User: The target is a predicted nucleotidyltransferase from Bacillota: MCRKSEFNIIIEQMKKIYEKAFGENLVRIFLYGSYARGDYNEFSDIDLAAIAKGDRITLQKILEEVWDEAADLGLEYDTIISPTVIPFDEFERYKEILPYYRNIEAEGVVISA

The starting nanobody, numbered sequentially along its chain, is: QVQLQESGGGLVQPGGSLRLSCAASGFTLSNYAMSWVRQAPGEGREWVSYITPGKGRTYYADSVKGRFTIARDNVKNTLYLLMDSLKSDDTAVYYCARHGGIIPGDDYDHGMTVWGQGTQVTVSS

Folding the sequences together gives this model.
């Protein structure tokens, strides 16, 4: 479990990791899940979702690199970071339909521009 | 329905070996980050090992590094923990857990880790 100051460092580093990975295609980054709701515990993941332009398969390959970097960062701070990416067109099309996307919209905290 | 079922626990002497299994159903195991977590009696849960989705980079707690190996078999959709050189301090209930993955939109348990029921490992001198 990380301290609040460590959480802020993790969030800033994850923003950089996402920006490096997706570049101009990055639309938005959400913090969601228990950390966004405020009901996290010692074993809760830090859940992040990037919305990015591109096809699903290409974005998922890039996400594998993001997962490697997130795992290294999480190990440093003794926490689990769970990054994901959602194709922009899919998010816009399904954000009012799919429960997962609706939950991100409802409880998510935007941590990017 | 997403489920995790651990097995392979038991009683073993110090210095012994054991292989734990975690059978996954309702999802493709390699699409998700997976971990082993243990809980000794009267203690909190302790992270043991972690594997990333996709290409599967592995990570270990210092307390088990060099002795334990996390692996997955994508054909059997099963996660393993190979434990060697077991010590009494390794006595615990071992849980596997599913974390985030690379396939969004098919997970109804948003923001929640999925846990198995656990399997008991006892290392007695």
């Amino acid at each position: 479990m990380c301290r609040k100051s460590e959480f802020n460092i993790i969030i800033e580093q994850m923003k950089k990791i996402y920006e490096k990975a997706f570049g101009e295609n990055l639309v938005r980054i959400f913090l969601y899940g228990s950390y966004a709701r405020g009901d996290y515990n010692e074993f809760s993941d830090i859940d992040l979702a990037a919305i990015a332009k591109g096809d699903r398969i290409t974005l998922q390959k890039i996400l594998e690199e993001v997962w490697d970097e997130a795992a290294d960062l999480g190990l440093e701070y003794d926490t689990i970071i769970s990054p994901t990416v959602i194709p922009f067109d899919e998010f816009e099309r399904y954000k009012e339909i799919l429960p997962y996307y609706r939950n991100i919209e409802a409880e998510g905290v935007v941590i990017s521009a | 329905q997403v489920q995790l079922q651990e097995s392979g626990g038991g009683l073993v002497q110090p210095g012994g070996s054991l292989r734990l299994s975690c059978a996954a159903s309702g999802f493709t195991l390699s699409n998700y980050a997976m971990s082993w977590v243990r809980q000794a009696p009267g203690e909190g849960r302790e992270w043991v090992s972690y594997i990333t989705p996709g290409k599967g980079r592995t990570y270990y707690a210092d307390s088990v590094k060099g002795r334990f190996t996390i692996a997955r078999d994508n054909v059997k959709n099963t996660l393993y923990l190979l434990m060697d050189s077991l010590k009494s301090d390794d006595t615990a209930v071992y849980y596997c857990a599913r974390h985030g993955g690379i396939i969004p939109g098919d997970d109804y348990d948003h923001g929640m880790t999925v846990w198995g029921q656990g399997t008991q490992v006892t290392v007695s001198s």

Advisor: Every structure and binding effect here is computed, not measured.

User: The first candidate changes the binder by N31D, T52S, I103F and Y108D. How does it fare?

Advisor: N31 has no steady partner, T52 grazes target W67, D68 and A71, I103 grazes target R56 and Q60, and Y108 rests against target P99. The candidate scores far below the start, which remains the current lead. No reliable pose emerges to explain why.

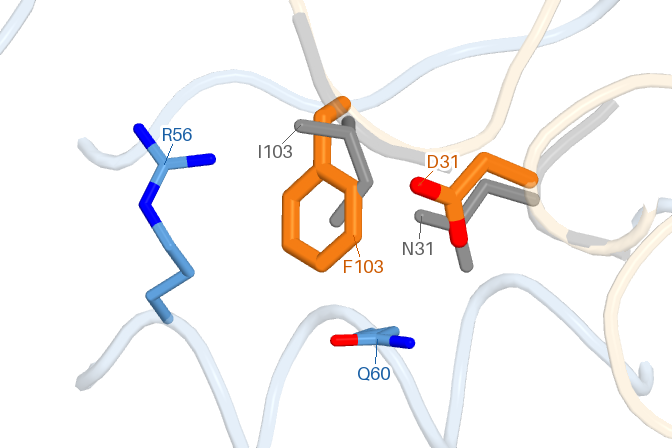
Binder changes I103F and N31D with target R56 and Q60, showing old side chains gray, new ones orange and target residues blue. Dashes in these pictures mark polar contacts in a single prediction; the text goes by what most predictions agree on, which may be fewer bonds.

User: What about T113V, in CDR3?

Advisor: T113 only brushes target F43 and D45. Predicted affinity increases, making this the current lead. V113 packs against target D45, and binder I102 gains packing with target Q60 and E64. Replacing a hydroxyl with a methyl may help the loop settle.

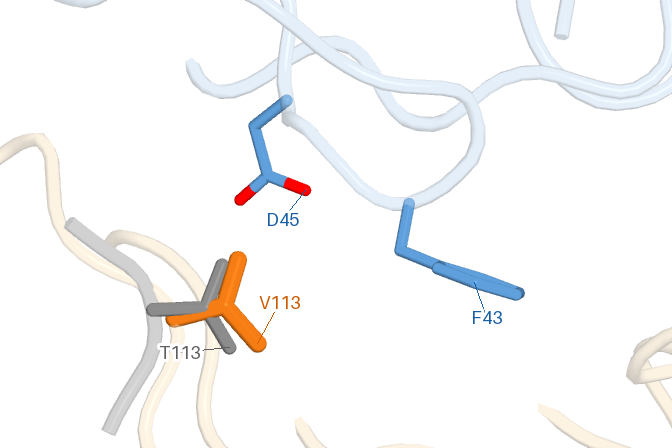
T113V beside target F43 and D45.

User: And R57H, H99P, Y108R and G111A?

Advisor: R57 contacts target D68 and forms a salt bridge with D72, while H99 hydrogen-bonds to target D45 and contacts I80. Y108 now skims target Y100, and G111 skims target Y32 and D47. The set ranks far worse, with no dependable pose. Lost acid partners or proline's backbone constraint could be responsible.

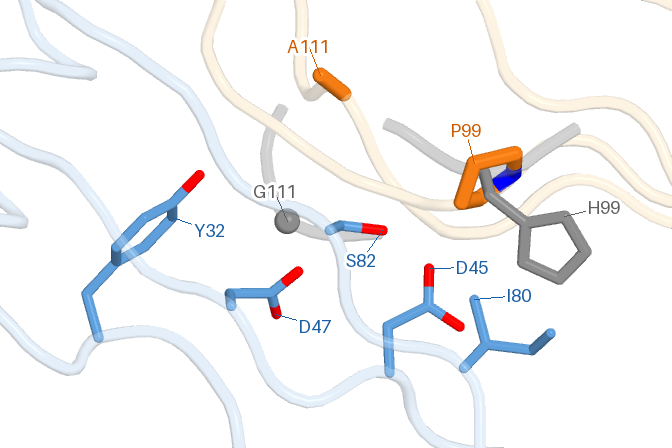
H99P and G111A on the earlier pose, with target Y32, D45, D47, I80 and S82.

User: What if Y108D accompanies V113T?

Advisor: Y108 lightly touches target Y100, and V113 sits against target D45. The pair is computed to be unfavorable. D108 grazes target P99, T113 barely reaches target D45, and binder I102 loses target E64. Undoing the valine may be explanation enough.

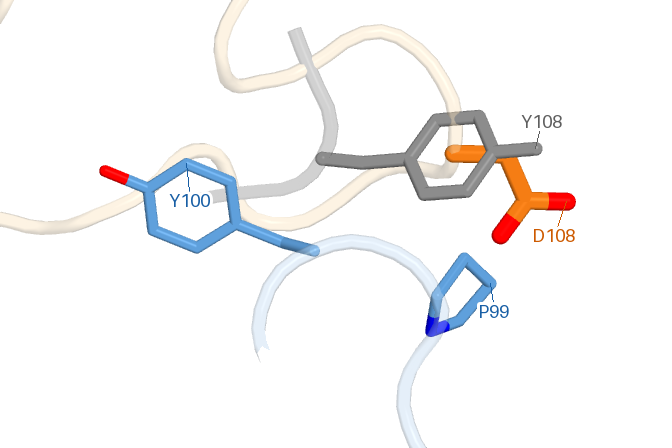
Y108D near target P99 and Y100.

User: How about K55G, G101L, Y108P and G111T?

Advisor: K55 forms salt bridges with target E65 and D68. G101 brushes target L63, W67, P83 and T84, while Y108 and G111 make their light contacts. This scores far below the current lead and cannot be placed confidently. The two CDR3 glycines may offer little room, though no change is isolated.

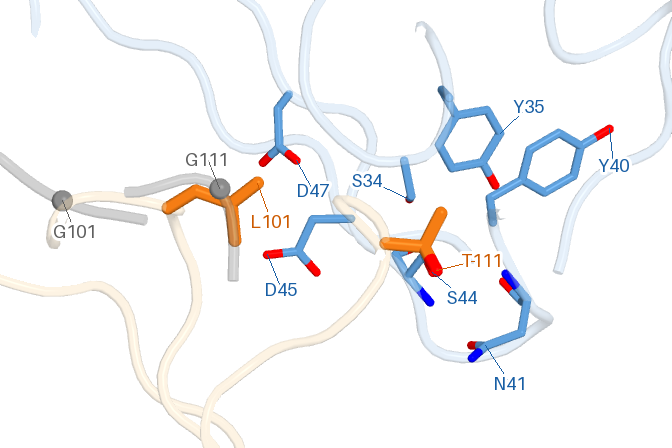
G101L and G111T on the earlier pose, with target residues including S34, Y35, D45 and D47.

User: What do T52E and Y108D do?

Advisor: T52, in CDR2, lies by target W67, D68 and A71, and Y108 by target Y100. Predicted affinity decreases sharply, and the pose is uncertain. Repulsion from target D68 may contribute, as may losing threonine's shape.

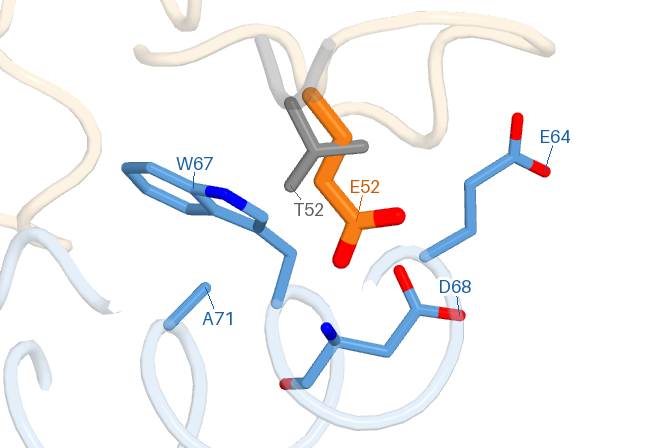
T52E on the earlier pose, with target E64, W67, D68 and A71.

User: And T52S alone?

Advisor: This removes a methyl group from the residue grazing target W67, D68 and A71. It ranks far worse. S52 still brushes the first two, but binder Y59 loses its hydrogen bond and packing with target D72. Threonine's branch probably supports the shape of CDR2.

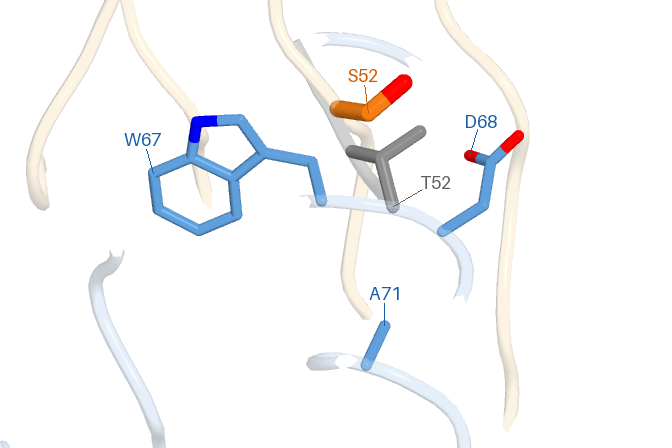
T52S beside target W67, D68 and A71.

User: What happens with A33I, in CDR1?

Advisor: A33 nestles against target W67. The candidate is predicted to bind much more weakly. I33 merely skims target I81 and S82, and binder K55 loses its salt bridge to target D68. Isoleucine seems too bulky to fit beside the tryptophan.

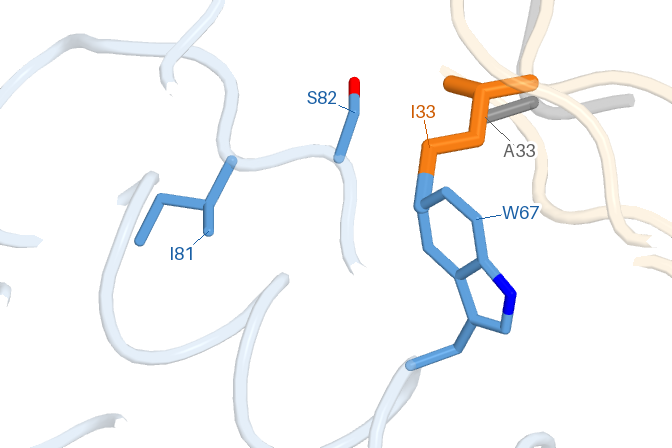
A33I with target W67, I81 and S82.

User: And G100D, in CDR3?

Advisor: The G100 backbone hydrogen-bonds to target S82. The change is computed to be highly unfavorable, leaving no trustworthy pose. Aspartate might crowd this close approach or repel target D45.

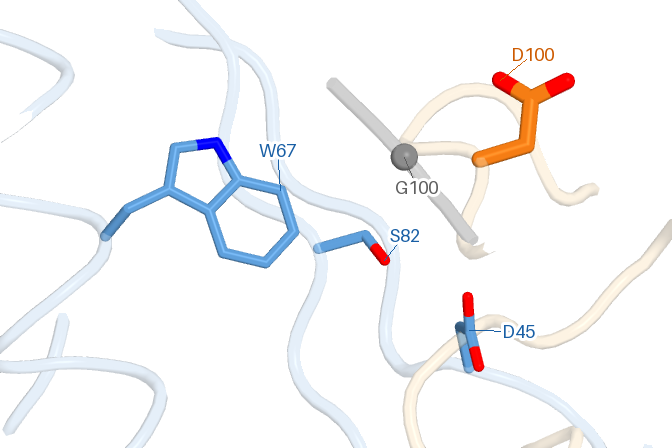
G100D on the earlier pose, with target D45, W67 and S82.

User: What about its neighbor, G101D?

Advisor: G101 lightly touches target L63, W67, P83 and T84. The candidate scores far below the current lead. D101 gains a salt bridge with target R56 and hydrogen bonds to T84 and Y101, but approaches the target's negative E90. The pose shifts, and binder R45 and W47 lose target F43 and L75. These costs apparently outweigh the new bonds.

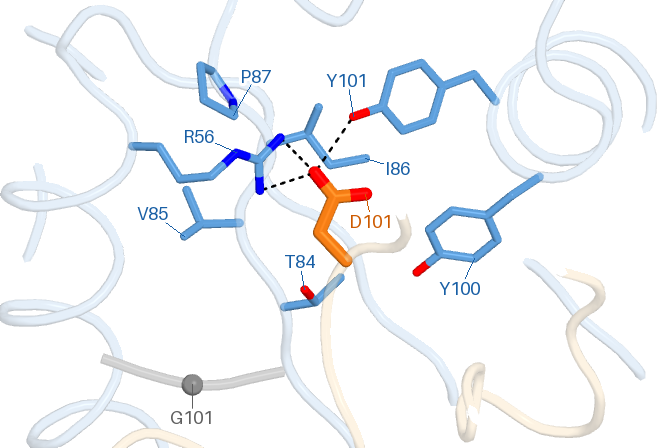
G101D with target R56, T84 and Y101, the old binder overlaid on the new pose.

User: Suppose N31D, T52S, Y108D and V113T come together?

Advisor: N31 lacks a steady contact, T52 and Y108 touch lightly, and V113 packs against target D45. Predicted affinity decreases greatly, without a convincing pose. T52S, damaging by itself, could account for much of that.

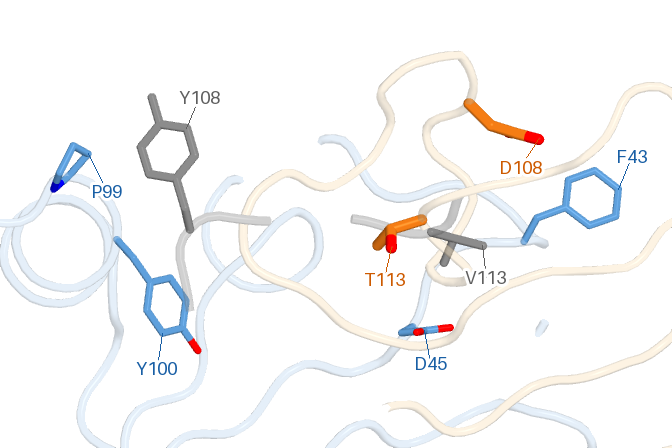
Y108D and V113T on the earlier pose, with target F43, D45, P99 and Y100.

User: How do K55H and P104T compare?

Advisor: K55 pairs with target E65 and D68, and P104 brushes target R56 and Q60. The ranking is about level, so the current lead stays. In a shifted pose, H55 hydrogen-bonds to both acids and T104 contacts target R56, while binder Y50 loses target I80. Gains and losses may cancel.

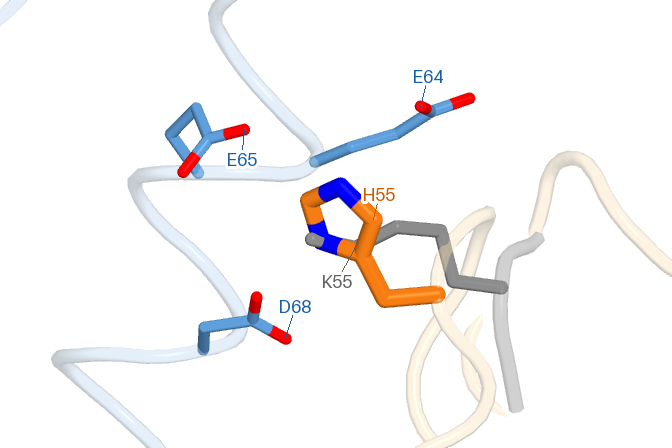
K55H beside target E64, E65 and D68.

User: What of Y50A, K55R, R57E and G101S?

Advisor: Y50 lies against target A71 and I80, K55 and R57 pair with the target's acids, and G101 touches lightly. The combination ranks far worse and has no reliable placement. Removing the ring and putting a negative charge near target D72 are plausible causes.

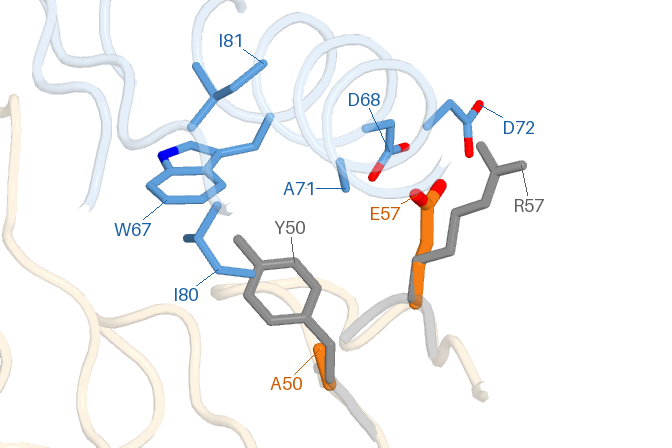
Y50A and R57E on the earlier pose, with target residues including D68, A71, D72 and I80.

User: And Y108S with V113R?

Advisor: Y108 skims target Y100, and V113 meets target D45. This candidate is predicted to bind more weakly. R113 forms a salt bridge with target D45 and bonds to the F43 backbone, but S108 has no steady partner and binder W115 loses target F43. The lost packing may matter more than the added charge pair.

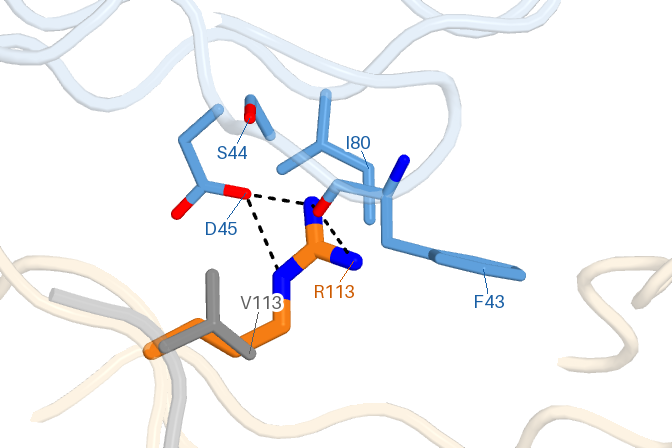
V113R with target F43, S44, D45 and I80.

User: What does P53V do in CDR2?

Advisor: P53 rests on target W67. The change scores below the current lead. V53 keeps that contact and adds target E64, but binder K55 loses its salt bridge to target D68. Proline's rigidity may help aim that lysine.

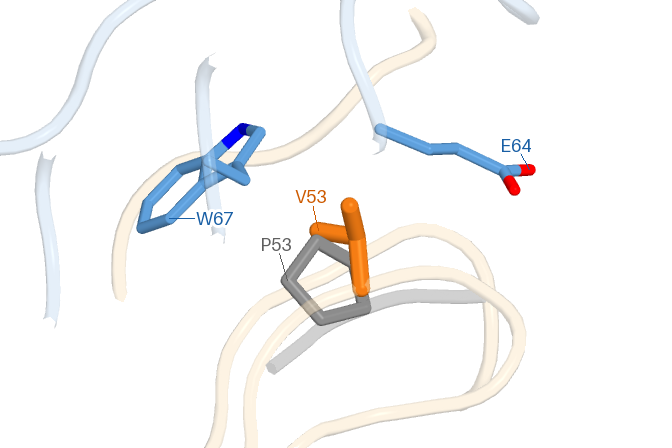
P53V beside target E64 and W67.

User: How about A33F, T52E, G101V and Y108D?

Advisor: A33 packs against target W67, which T52 and G101 also graze, and Y108 brushes target Y100. The set is computed to be strongly unfavorable. The binder sits differently, with F33 on target Y100 and V101 among target T84, I86, Y100 and Y101, while neither new acid finds a steady partner. Added bulk may prevent the original fit.

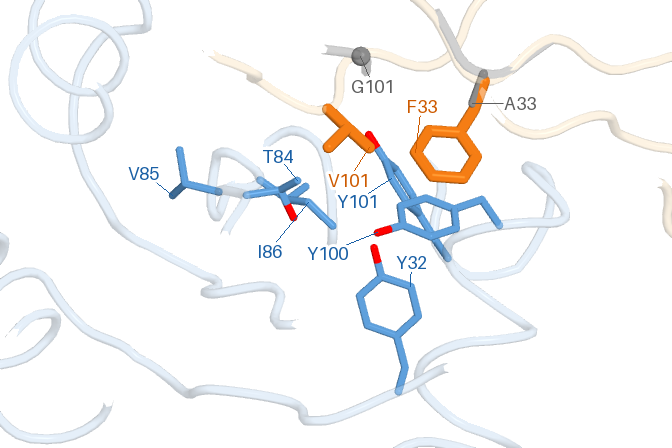
G101V and A33F with target T84, I86, Y100 and Y101, the old binder overlaid on the new pose.

User: And I103Q with D106I, in CDR3?

Advisor: I103 barely reaches target Q60, and D106 has no stable contact. The candidate is predicted to bind more tightly and becomes the current lead. Q103 makes backbone hydrogen bonds with target R56 and Q60 and also bonds to T84. I106 packs against target E90 and Y94, although binder V113 loses target D45. Either the new bonds or removing an acid near target E90 could explain the gain.

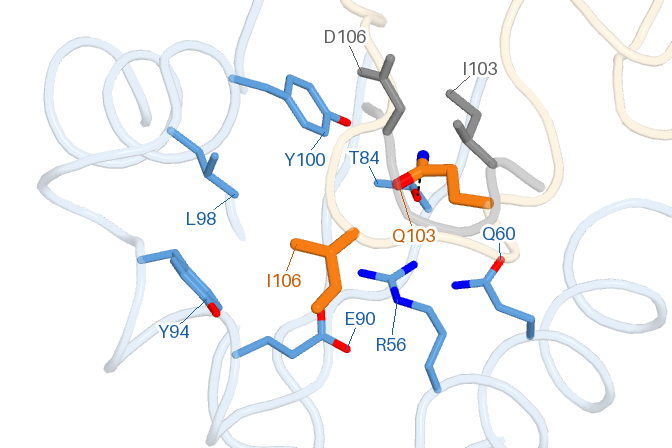
I103Q and D106I with target residues including R56, Q60, T84, E90 and Y94.

User: What about P104L, D109Y, H110G and M112E?

Advisor: P104 grazes target R56 and I57, H110 rests on target Y100, and D109 and M112 lack steady partners. This ranks better and becomes the current lead. Y109 packs against target P99, Y100 and N103, while L104 and G110 touch only lightly and E112 has no steady contact. Binder Q103 trades its bond to target T84 for one to Y101. The new ring is a plausible contributor, but its effect is not isolated.

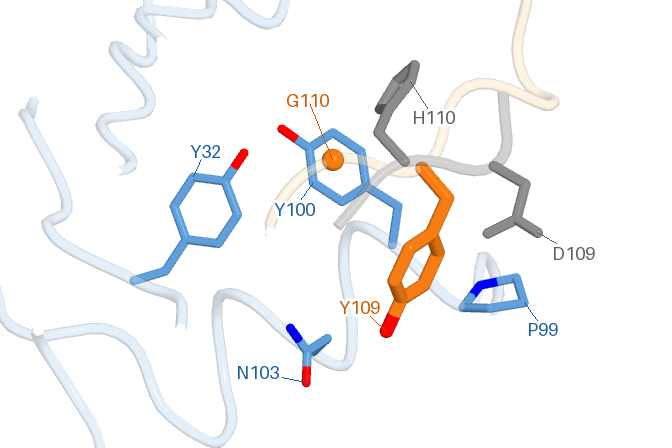
D109Y and H110G with target Y32, P99, Y100 and N103.

User: Which design comes out best overall?

Advisor: It carries T113V, I103Q, D106I, P104L, D109Y, H110G and M112E, and ranks far better than the start, with a confidently predicted interface: QVQLQESGGGLVQPGGSLRLSCAASGFTLSNYAMSWVRQAPGEGREWVSYITPGKGRTYYADSVKGRFTIARDNVKNTLYLLMDSLKSDDTAVYYCARHGGIQLGIDYYGGEVVWGQGTQVTVSS

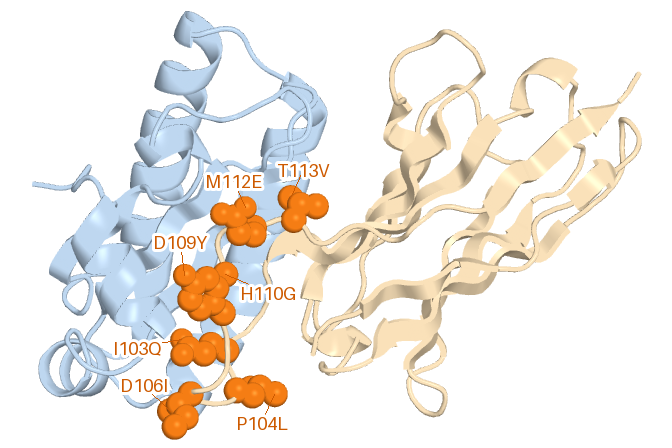
The final complex, target pale blue and binder pale orange, with side chains that differ from the start as orange spheres.

User: What does this target want from a binder?

Advisor: Around target W67, the predictions favor the binder's small A33, branched T52 and rigid P53. Target E65, D68 and D72 suit positive or hydrogen-bonding partners, supplied by binder K55, R57 and Y59. Binder W47 and Y50 cover target L75, A71 and I80 with their rings, while framework R45 and W115 meet target F43.

In CDR3, they favor H99 and compact, nonpolar V113 beside target D45, with glycines at 100 and 101. Polar Q103, hydrophobic I106 and aromatic Y109 extend the interface, though each is supported only in combination with other changes.

They disfavor bulk at binder position 33, acids at 100 or 101, and even trimming T52 to serine. Extra salt bridges appear not to pay when established packing is lost.